Q: What is the target, and where does the binder sit on it?

The target sequence: MYIIDGIAYASQKMQETFVTAVKPLDDMMMIVTFGSGEKRLYDASQLLDFPAFQPLKDETVFMNAKVEYGVVTWADGEIDIAPETMYENSYEYQ

The starting binder, a 74-residue minibinder: MRKEKGDVGDYELTAVLTANLGKIFFNAVVRRKGEEEPFHIVGYSYEEVVEVAYELLSEDIVDKIIELLEKVMQ

Folding the sequences together gives this model.
Amino acid sequence: MYIIDGIAYASQKMQETFVTAVKPLDDMMMIVTFGSGEKRLYDASQLLDFPAFQPLKDETVFMNAKVEYGVVTWADGEIDIAPETMYENSYEYQ
Amino acid sequence: MRKEKGDVGDYELTAVLTANLGKIFFNAVVRRKGEEEPFHIVGYSYEEVVEVAYELLSEDIVDKIIELLEKVMQ
């Protein structure tokens, strides 16, 4: 168990995958900052293969991404993605 | 995102669940009334969030967290 800045993480892996910030970019790319401070590049276009994420085709919806409760959300929380999915399917970013 | 809210004594509680694409994430949010910043308990399973909650919080608060977590999973 890790306790950092008012957050108790059940595991180190949870801390490494918890999302603290997101910056949407062109071409459905996103810079995602995780609880460790690590930044990774996520290609959100892969989400368009799934019906629940189809609204992300609208650039206005995609660009209004937010972080809520350690999770990236769109459309006022109606669309969300488990942070482990983002971490596992992202690339190193410099 | 699924959320269930409740309170016990001087605490406001929110259970949060994100579950999609084969992955699951829980956040139990605990805020003392009159304080700005909440405390979060986060994990990949119901069980590990409850285990952490028992280590940090009184039994009556944990009982409420359990109720909210069960509701958010329904």
């Amino acid at each position: 168990m890790y306790i950092i800045d008012g957050i108790a993480y059940a595991s180190q892996k949870m801390q490494e995958t918890f999302v603290t910030a997101v910056k949407p970019l062109d071409d459905m790319m996103m810079i995602v900052t995780f609880g460790s401070g690590e930044k990774r590049l996520y290609d959100a276009s892969q989400l368009l293969d799934f019906p629940a994420f189809q609204p992300l085709k609208d650039e206005t919806v995609f660009m209004n991404a937010k972080v809520e409760y350690g999770v990236v959300t769109w459309a006022d929380g109606e669309i969300d993605i488990a942070p482990e999915t983002m971490y596992e399917n992202s690339y190193e970013y410099q | 995102m699924r959320k269930e809210k409740g309170d016990v004594g001087d605490y406001e509680l929110t259970a949060v669940l994100t579950a999609n694409l084969g992955k699951i994430f829980f956040n139990a949010v605990v805020r003392r009334k009159g304080e700005e910043e909440p405390f979060h308990i986060v994990g990949y399973s119901y069980e590990e969030v409850v285990e952490v909650a028992y280590e940090l919080l009184s039994e009556d608060i944990v009982d409420k967290i359990i109720e909210l977590l069960e509701k958010v999973m329904q």

A: The target is a DUF2442 domain-containing protein from Eubacteriales, possibly just one domain of it. The site includes the target's stretch from Gly6 to Ala10, nonpolar side chains such as Met14, Phe18, Tyr69 and Val71, and the acidic Asp80, Glu84 and Glu88. None of these binders has been made or tested, so every structure and binding effect is a prediction. All mutations are in the binder, and each variant is compared with the reference, the best design so far.

Q: Is His40→Asn + Tyr44→Trp predicted to make the binder stick better?

A: No, predicted binding is worse. Asn40 keeps the histidine's backbone hydrogen bonds to the target's Gly6 and Ala8. Tyr44, in a binder loop, hydrogen-bonds to the target's Thr17 and Lys13 backbone. Tryptophan still touches Lys13 and Met14 but loses those bonds and the contact with Glu84. The missing hydroxyl may matter, though this pair cannot establish that.

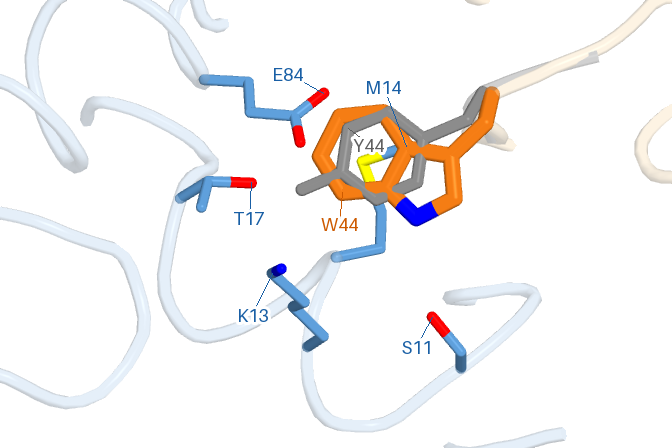
Tyr44→Trp near the target's Lys13, Met14, Thr17 and Glu84, with the old side chain gray, the new one orange and target residues blue. Only one of the repeated predictions is pictured each time, with dashes for its possible hydrogen bonds; the text goes by what most predictions agree on, which may be fewer bonds.

Q: Does Met1→Pro + Val42→Pro strengthen the modelled hold on the target?

A: Yes, predicted binding strengthens, and this variant becomes the reference. Pro1 trades contacts with the target's Glu68, Tyr69 and Val71 for Thr73 and Gly77, staying beside Asp80. Pro42 keeps the nonpolar contacts with the target's Ile7, Met14 and Phe18 but loses valine's backbone bonds to Ala8 and Ala10. Proline's rigidity might compensate, but the contacts do not explain the gain, and neither mutation can be credited alone.

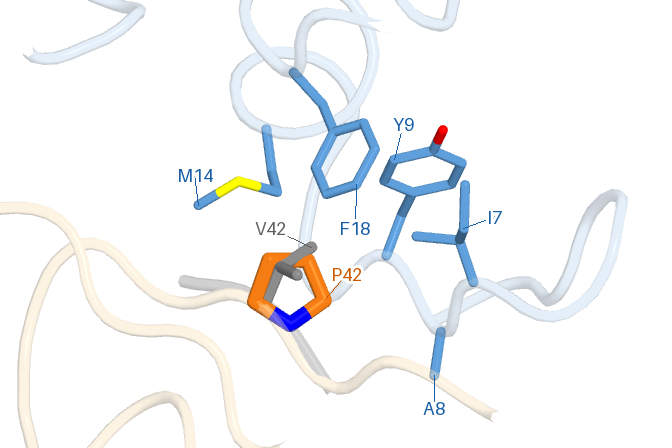
Val42→Pro beside the target's Ile7, Ala8, Tyr9, Met14 and Phe18.

Q: Is the Lys3→Leu + Phe25→Gln variant expected to bind worse?

A: Yes, far worse in the prediction. Leu3 rests against the target's Tyr69, as lysine does. Phe25, on the binder's third strand, fills a hydrophobic patch formed by the target's Met14, Phe18, Val71 and Pro83, whereas glutamine reaches only Met14 and Pro83. A polar amide replacing that ring is the likelier cause.

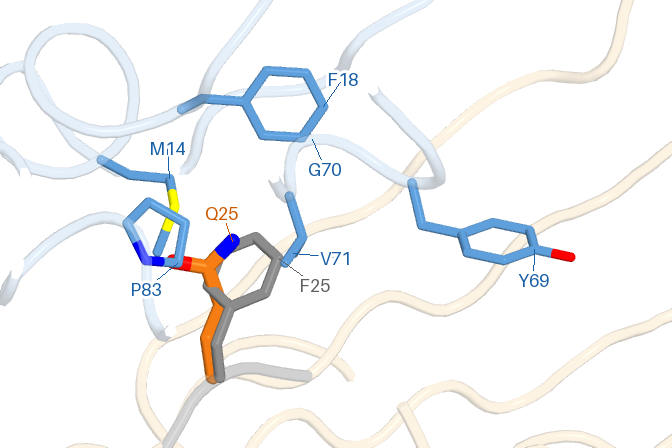
Phe25→Gln among the target's Met14, Phe18, Val71 and Pro83.

Q: Does Phe25→Lys + Glu55→Ser leave predicted binding unchanged?

A: No, it drops sharply, and the binder cannot be placed reliably enough to describe new contacts. In the reference, the binder's helical Glu55 touches the target's Met1. Lysine at 25 would bring a charge into the hydrophobic patch, a plausible cause, although the serine may contribute.

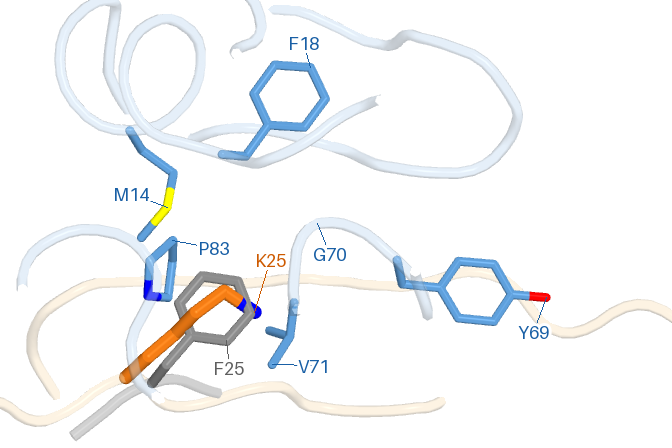
Phe25→Lys with the target's Met14, Phe18, Val71 and Pro83.

Q: Does His40→Asn alone make the binder stick better in the model?

A: No, predicted binding stays roughly where it is. Asparagine loses a contact with the target's Tyr69 but keeps Ile7 and the bonds to Gly6 and Ala8, which use the backbone and need no histidine. This points to Tyr44→Trp as the trouble in the earlier pair, although the reference has since changed.

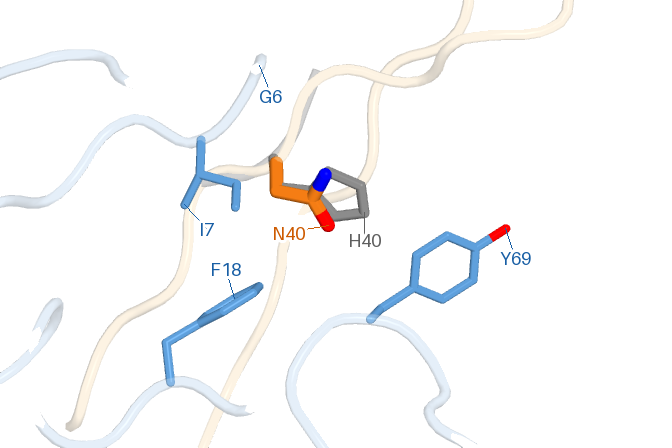
His40→Asn beside the target's Gly6, Ile7, Phe18 and Tyr69.

Q: Is Asn20→Phe expected to strengthen the hold?

A: No, predicted binding weakens. Asn20, on the binder's second strand, hydrogen-bonds to the target's Asp80 and to the backbone of Asp80 and Ala82. Phenylalanine instead meets the target's Leu47, Phe50, Phe53, Ile81 and Thr85, while the binder's Leu21 loses Phe53. The new nonpolar contact apparently does not repay the lost bonds.

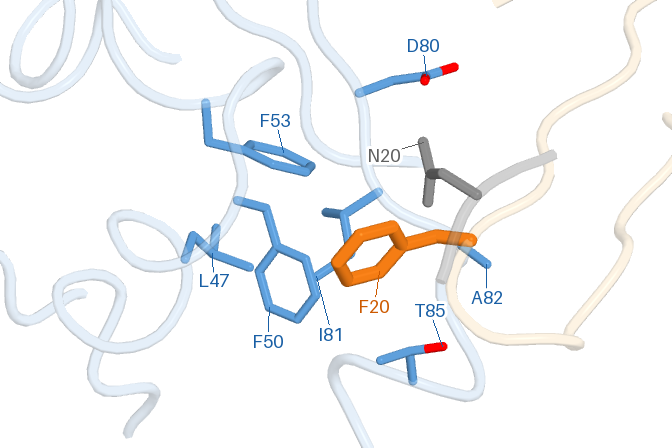
Asn20→Phe near the target's Phe50, Phe53, Asp80, Ile81 and Ala82.

Q: Is the Phe39→His variant predicted to bind worse?

A: Yes, worse. Phe39, on the binder's fourth strand, lies against the target's Ile3, Gly6 and Ala8, whereas histidine touches Ile7. The binder's His40 also loses its backbone bond to Gly6, and Asn20 its bond to the target's Ala82, despite some new contacts elsewhere. A polar ring may suit this nonpolar spot poorly.

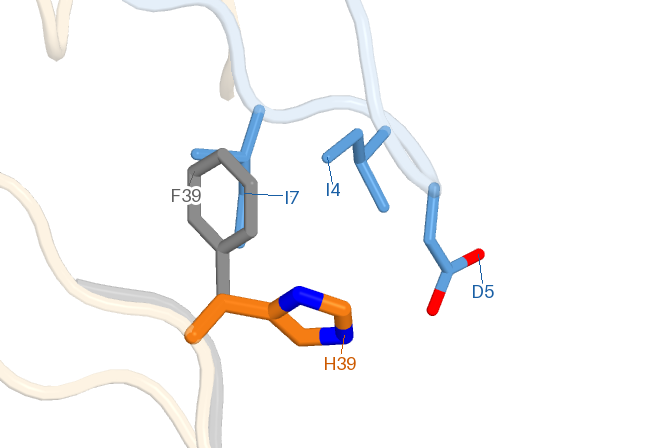
Phe39→His near the target's Ile4, Asp5 and Ile7, with the old binder laid onto the new pose.

Q: Does Asn27→Phe + Phe39→Tyr leave modelled binding unchanged?

A: No, it falls a long way. The binder's Asn27 touches the target's Tyr69 and hydrogen-bonds to its backbone, while phenylalanine only grazes that residue. Tyr39 keeps the target's Ile3 and Gly6 but loses Ala8. Both the lost bond and the added hydroxyl could contribute.

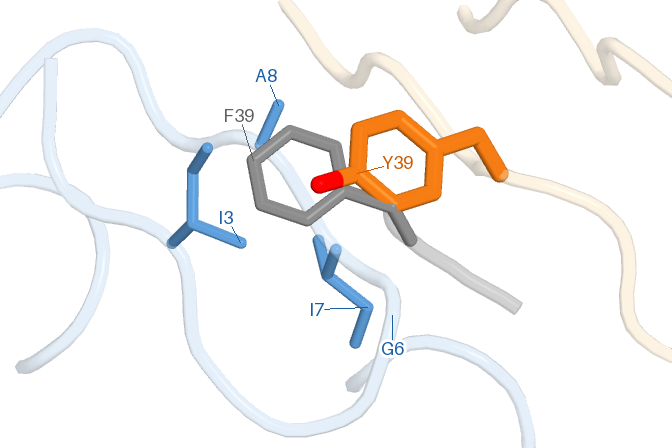
Phe39→Tyr beside the target's Ile3, Gly6, Ile7 and Ala8.

Q: Is Val16→Phe + Thr18→Tyr predicted to help the binder stick?

A: No, predicted binding is much worse. Phe16 touches the target's Tyr69, as valine does. The binder's Thr18 hydrogen-bonds to the target's Asp80 and nestles against Ile81 and Ala82. Tyrosine gives these up and bonds to Glu68 instead, and the binder's Pro1 loses Thr73, Gly77 and Asp80. Large rings probably crowd this strand, though their effects cannot be separated.

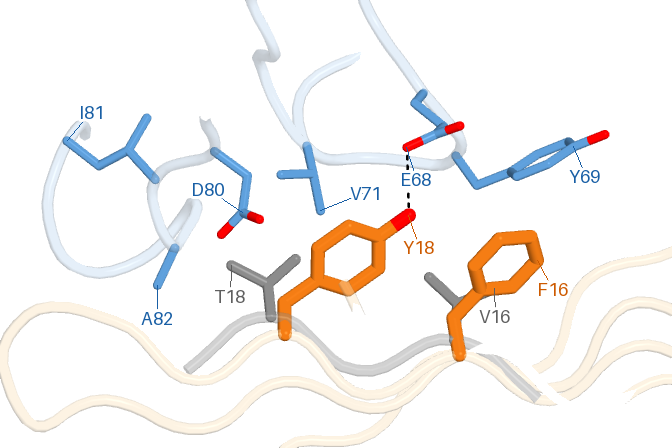
Val16→Phe + Thr18→Tyr near the target's Glu68, Tyr69, Val71 and Asp80.

Q: Does Asn20→Pro + Glu48→Gln strengthen the computed hold?

A: No, predicted binding gets weaker. Gln48 keeps glutamate's contact with the target's Ala10. Pro20 touches the target's Asp80 but makes none of asparagine's hydrogen bonds. As with phenylalanine, that suggests position 20 needs a polar side chain.

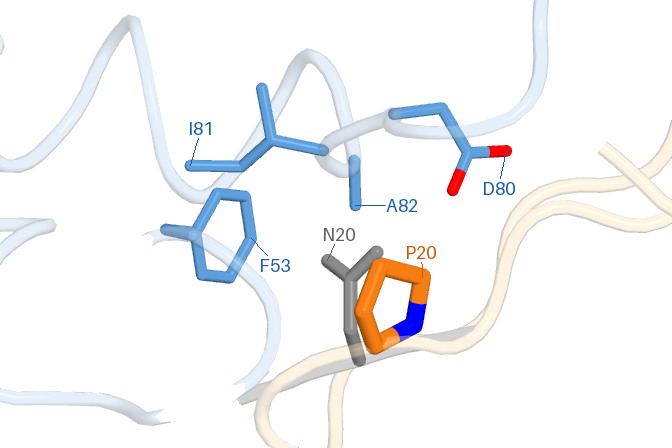
Asn20→Pro beside the target's Phe53, Asp80, Ile81 and Ala82.

Q: Is the Phe39→Leu variant expected to bind worse?

A: No, it is predicted to bind better and becomes the reference, keeping both prolines. Leucine only brushes the target's Gly6 and Ala8, and the binder's Leu56 now reaches the target's Ile3 in place of Phe39. A smaller side chain that stays nonpolar, unlike histidine, may let the surfaces settle together.

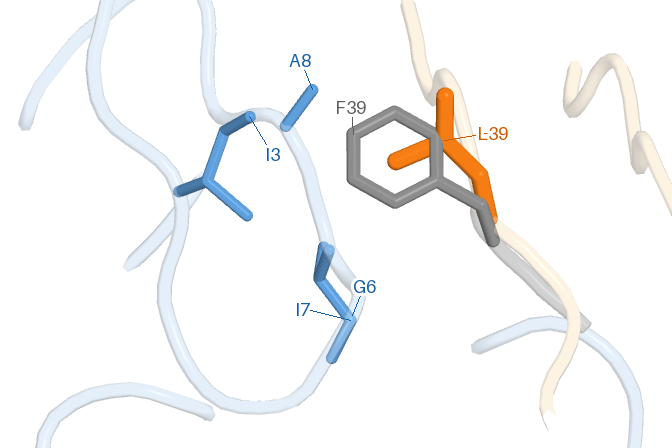
Phe39→Leu beside the target's Ile3, Gly6, Ile7 and Ala8.

Q: Does Val29→Ser + Leu39→Lys leave predicted binding unchanged?

A: No, it goes down. Ser29 still touches the target's Tyr69, and Lys39 lies against the target's Gly6. The contacts explain little, but both mutations put polar groups where nonpolar ones sit, and either could be costly.

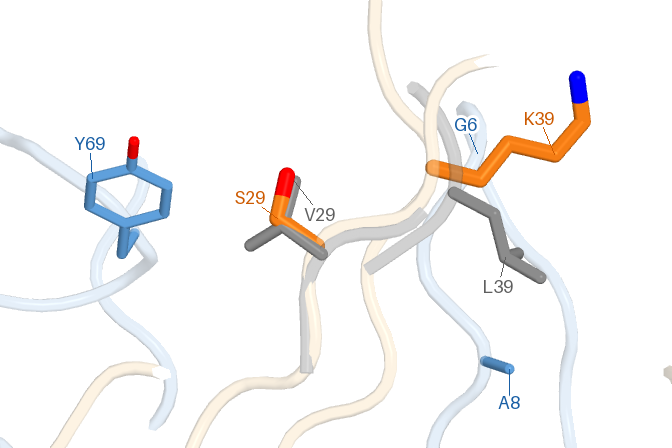
Val29→Ser + Leu39→Lys with the target's Gly6, Ala8 and Tyr69.

Q: Does Gly43→Asn + Glu55→Leu make the modelled binder stick better?

A: No, predicted binding is far worse. Asn43, like glycine, has only slight contact with the target's Met14, and Leu55 meets the target's Ile4 instead of Met1. The binder's His40 loses the target's Ile7 and its bond to Gly6, and Asn20 loses its bond to Ala82. Either mutation might be disturbing how the binder sits.

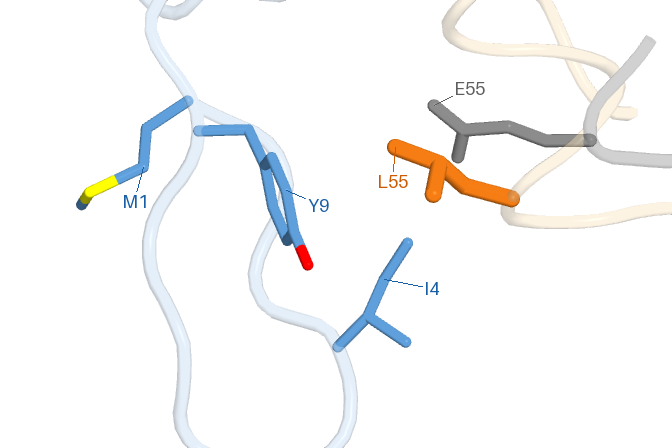
Glu55→Leu near the target's Met1, Ile4 and Tyr9.

Q: Is Tyr44→Asp predicted to strengthen the hold?

A: No, predicted binding becomes much weaker. Aspartate loses tyrosine's contacts with the target's Lys13, Met14 and Thr17 and puts a negative charge near Glu84. The binder shifts, and its Thr18 loses contact with the target's Asp80 and Ile81. Repulsion probably compounds the loss of the ring and its hydrogen bonds.

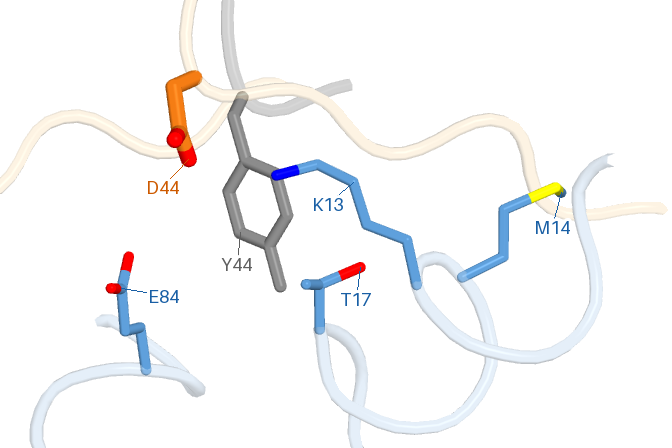
Tyr44→Asp near the target's Lys13, Met14, Thr17 and Glu84.

Q: Is the Pro1→Asn + Asn27→Thr variant expected to bind worse?

A: No, about equally in the prediction, so the reference stays. Asn1 replaces proline's packing with hydrogen bonds to the target's Gly77 and Asp80. Thr27 preserves the bond to the target's Tyr69 backbone, so another small polar residue seems acceptable there. Some contacts elsewhere are lost, and gains and losses may cancel.

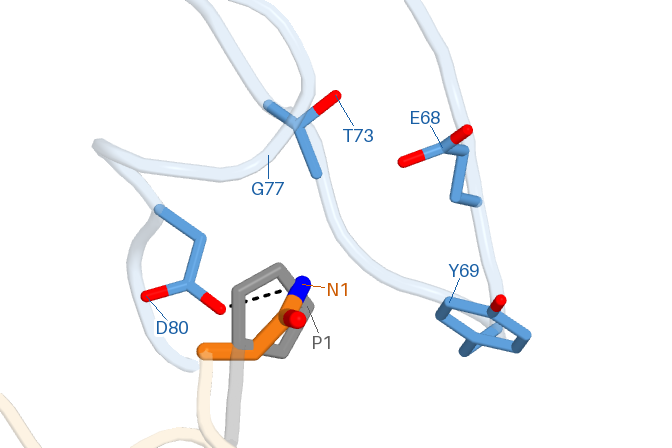
Pro1→Asn near the target's Thr73, Gly77 and Asp80.

Q: Does Lys23→Arg leave computed binding unchanged?

A: Yes, essentially, and the reference keeps lysine. Either side chain, on the binder's third strand, forms salt bridges with the target's Glu84 and Glu88. Arginine also touches the target's Ala82, while the binder's Asn20 loses its bond to that residue. The shared positive charge seems to be what counts.

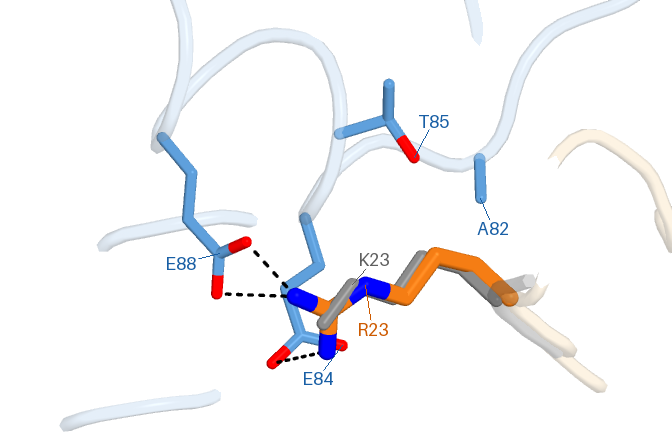
Lys23→Arg beside the target's Ala82, Glu84, Thr85 and Glu88.

Q: Is Asn27→Trp + Pro42→Val predicted to make the binder stick better?

A: No, predicted binding is far worse. Val42 regains backbone bonds to the target's Ala8 and Ala10 but loses Ile7 and Phe18. Trp27 now touches those residues and still bonds to the target's Tyr69 backbone. Further along, the binder's Thr18 loses the target's Asp80 and Ile81. Bulk at 27 may unseat the binder, which would also fit the phenylalanine variant, but neither ring appears on its own.

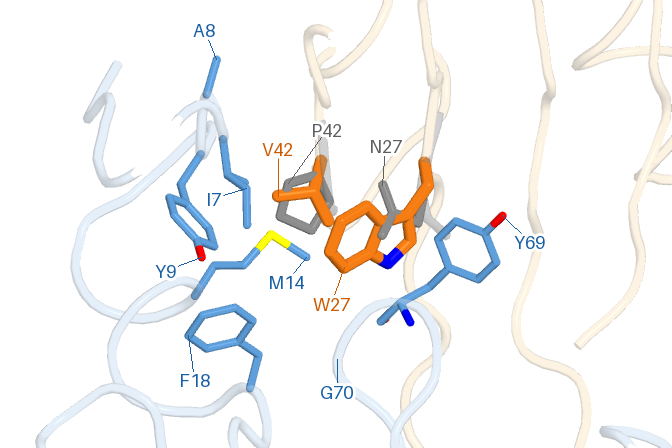
Asn27→Trp + Pro42→Val with the target's Ile7, Ala8, Met14, Phe18 and Tyr69.

Q: Which design is best overall?

A: The one carrying Met1→Pro + Phe39→Leu + Val42→Pro. It is predicted to bind far better than the start, and its interface is modelled with confidence.

Its sequence: PRKEKGDVGDYELTAVLTANLGKIFFNAVVRRKGEEEPLHIPGYSYEEVVEVAYELLSEDIVDKIIELLEKVMQ

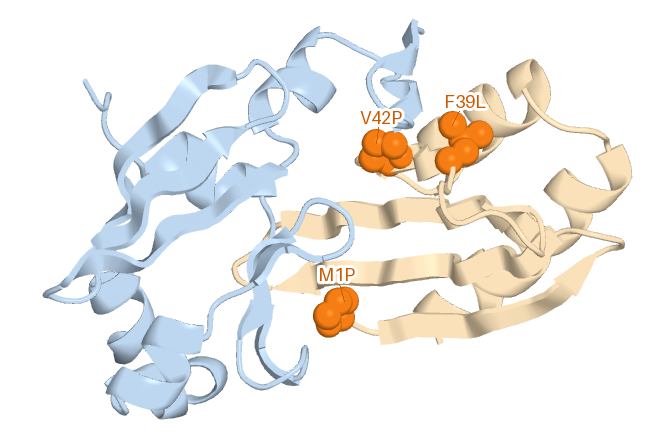
The final complex, with the target pale blue, the binder pale orange and side chains that differ from the start as orange spheres.

Q: What does this target want from a binder?

A: The predictions favor a hydrophobic center with well-placed polar partners around it. The binder's Phe25 covers the target's Met14, Phe18, Val71 and Pro83, and Tyr44 offers both a ring and a hydroxyl near Lys13 and Thr17. The binder's small, polar Thr18 and Asn20 hydrogen-bond to the target's Asp80, and lysine or arginine at 23 answers Glu84 and Glu88.

At binder position 27, asparagine or threonine reaches the target's Tyr69 backbone. Position 40 pairs with the target's Gly6 and Ala8 through its backbone and accepts histidine or asparagine. Position 39 does best with leucine, compact and nonpolar, and the prolines at 1 and 42 are favored as a pair.

The predictions argue against negative charge at 44, a polar ring at 39 and losing the hydrogen bonds at 20. On the less certain evidence of paired mutations, they also disfavor polar or charged residues at 25, tryptophan at 44 and large rings at 16, 18 or 27.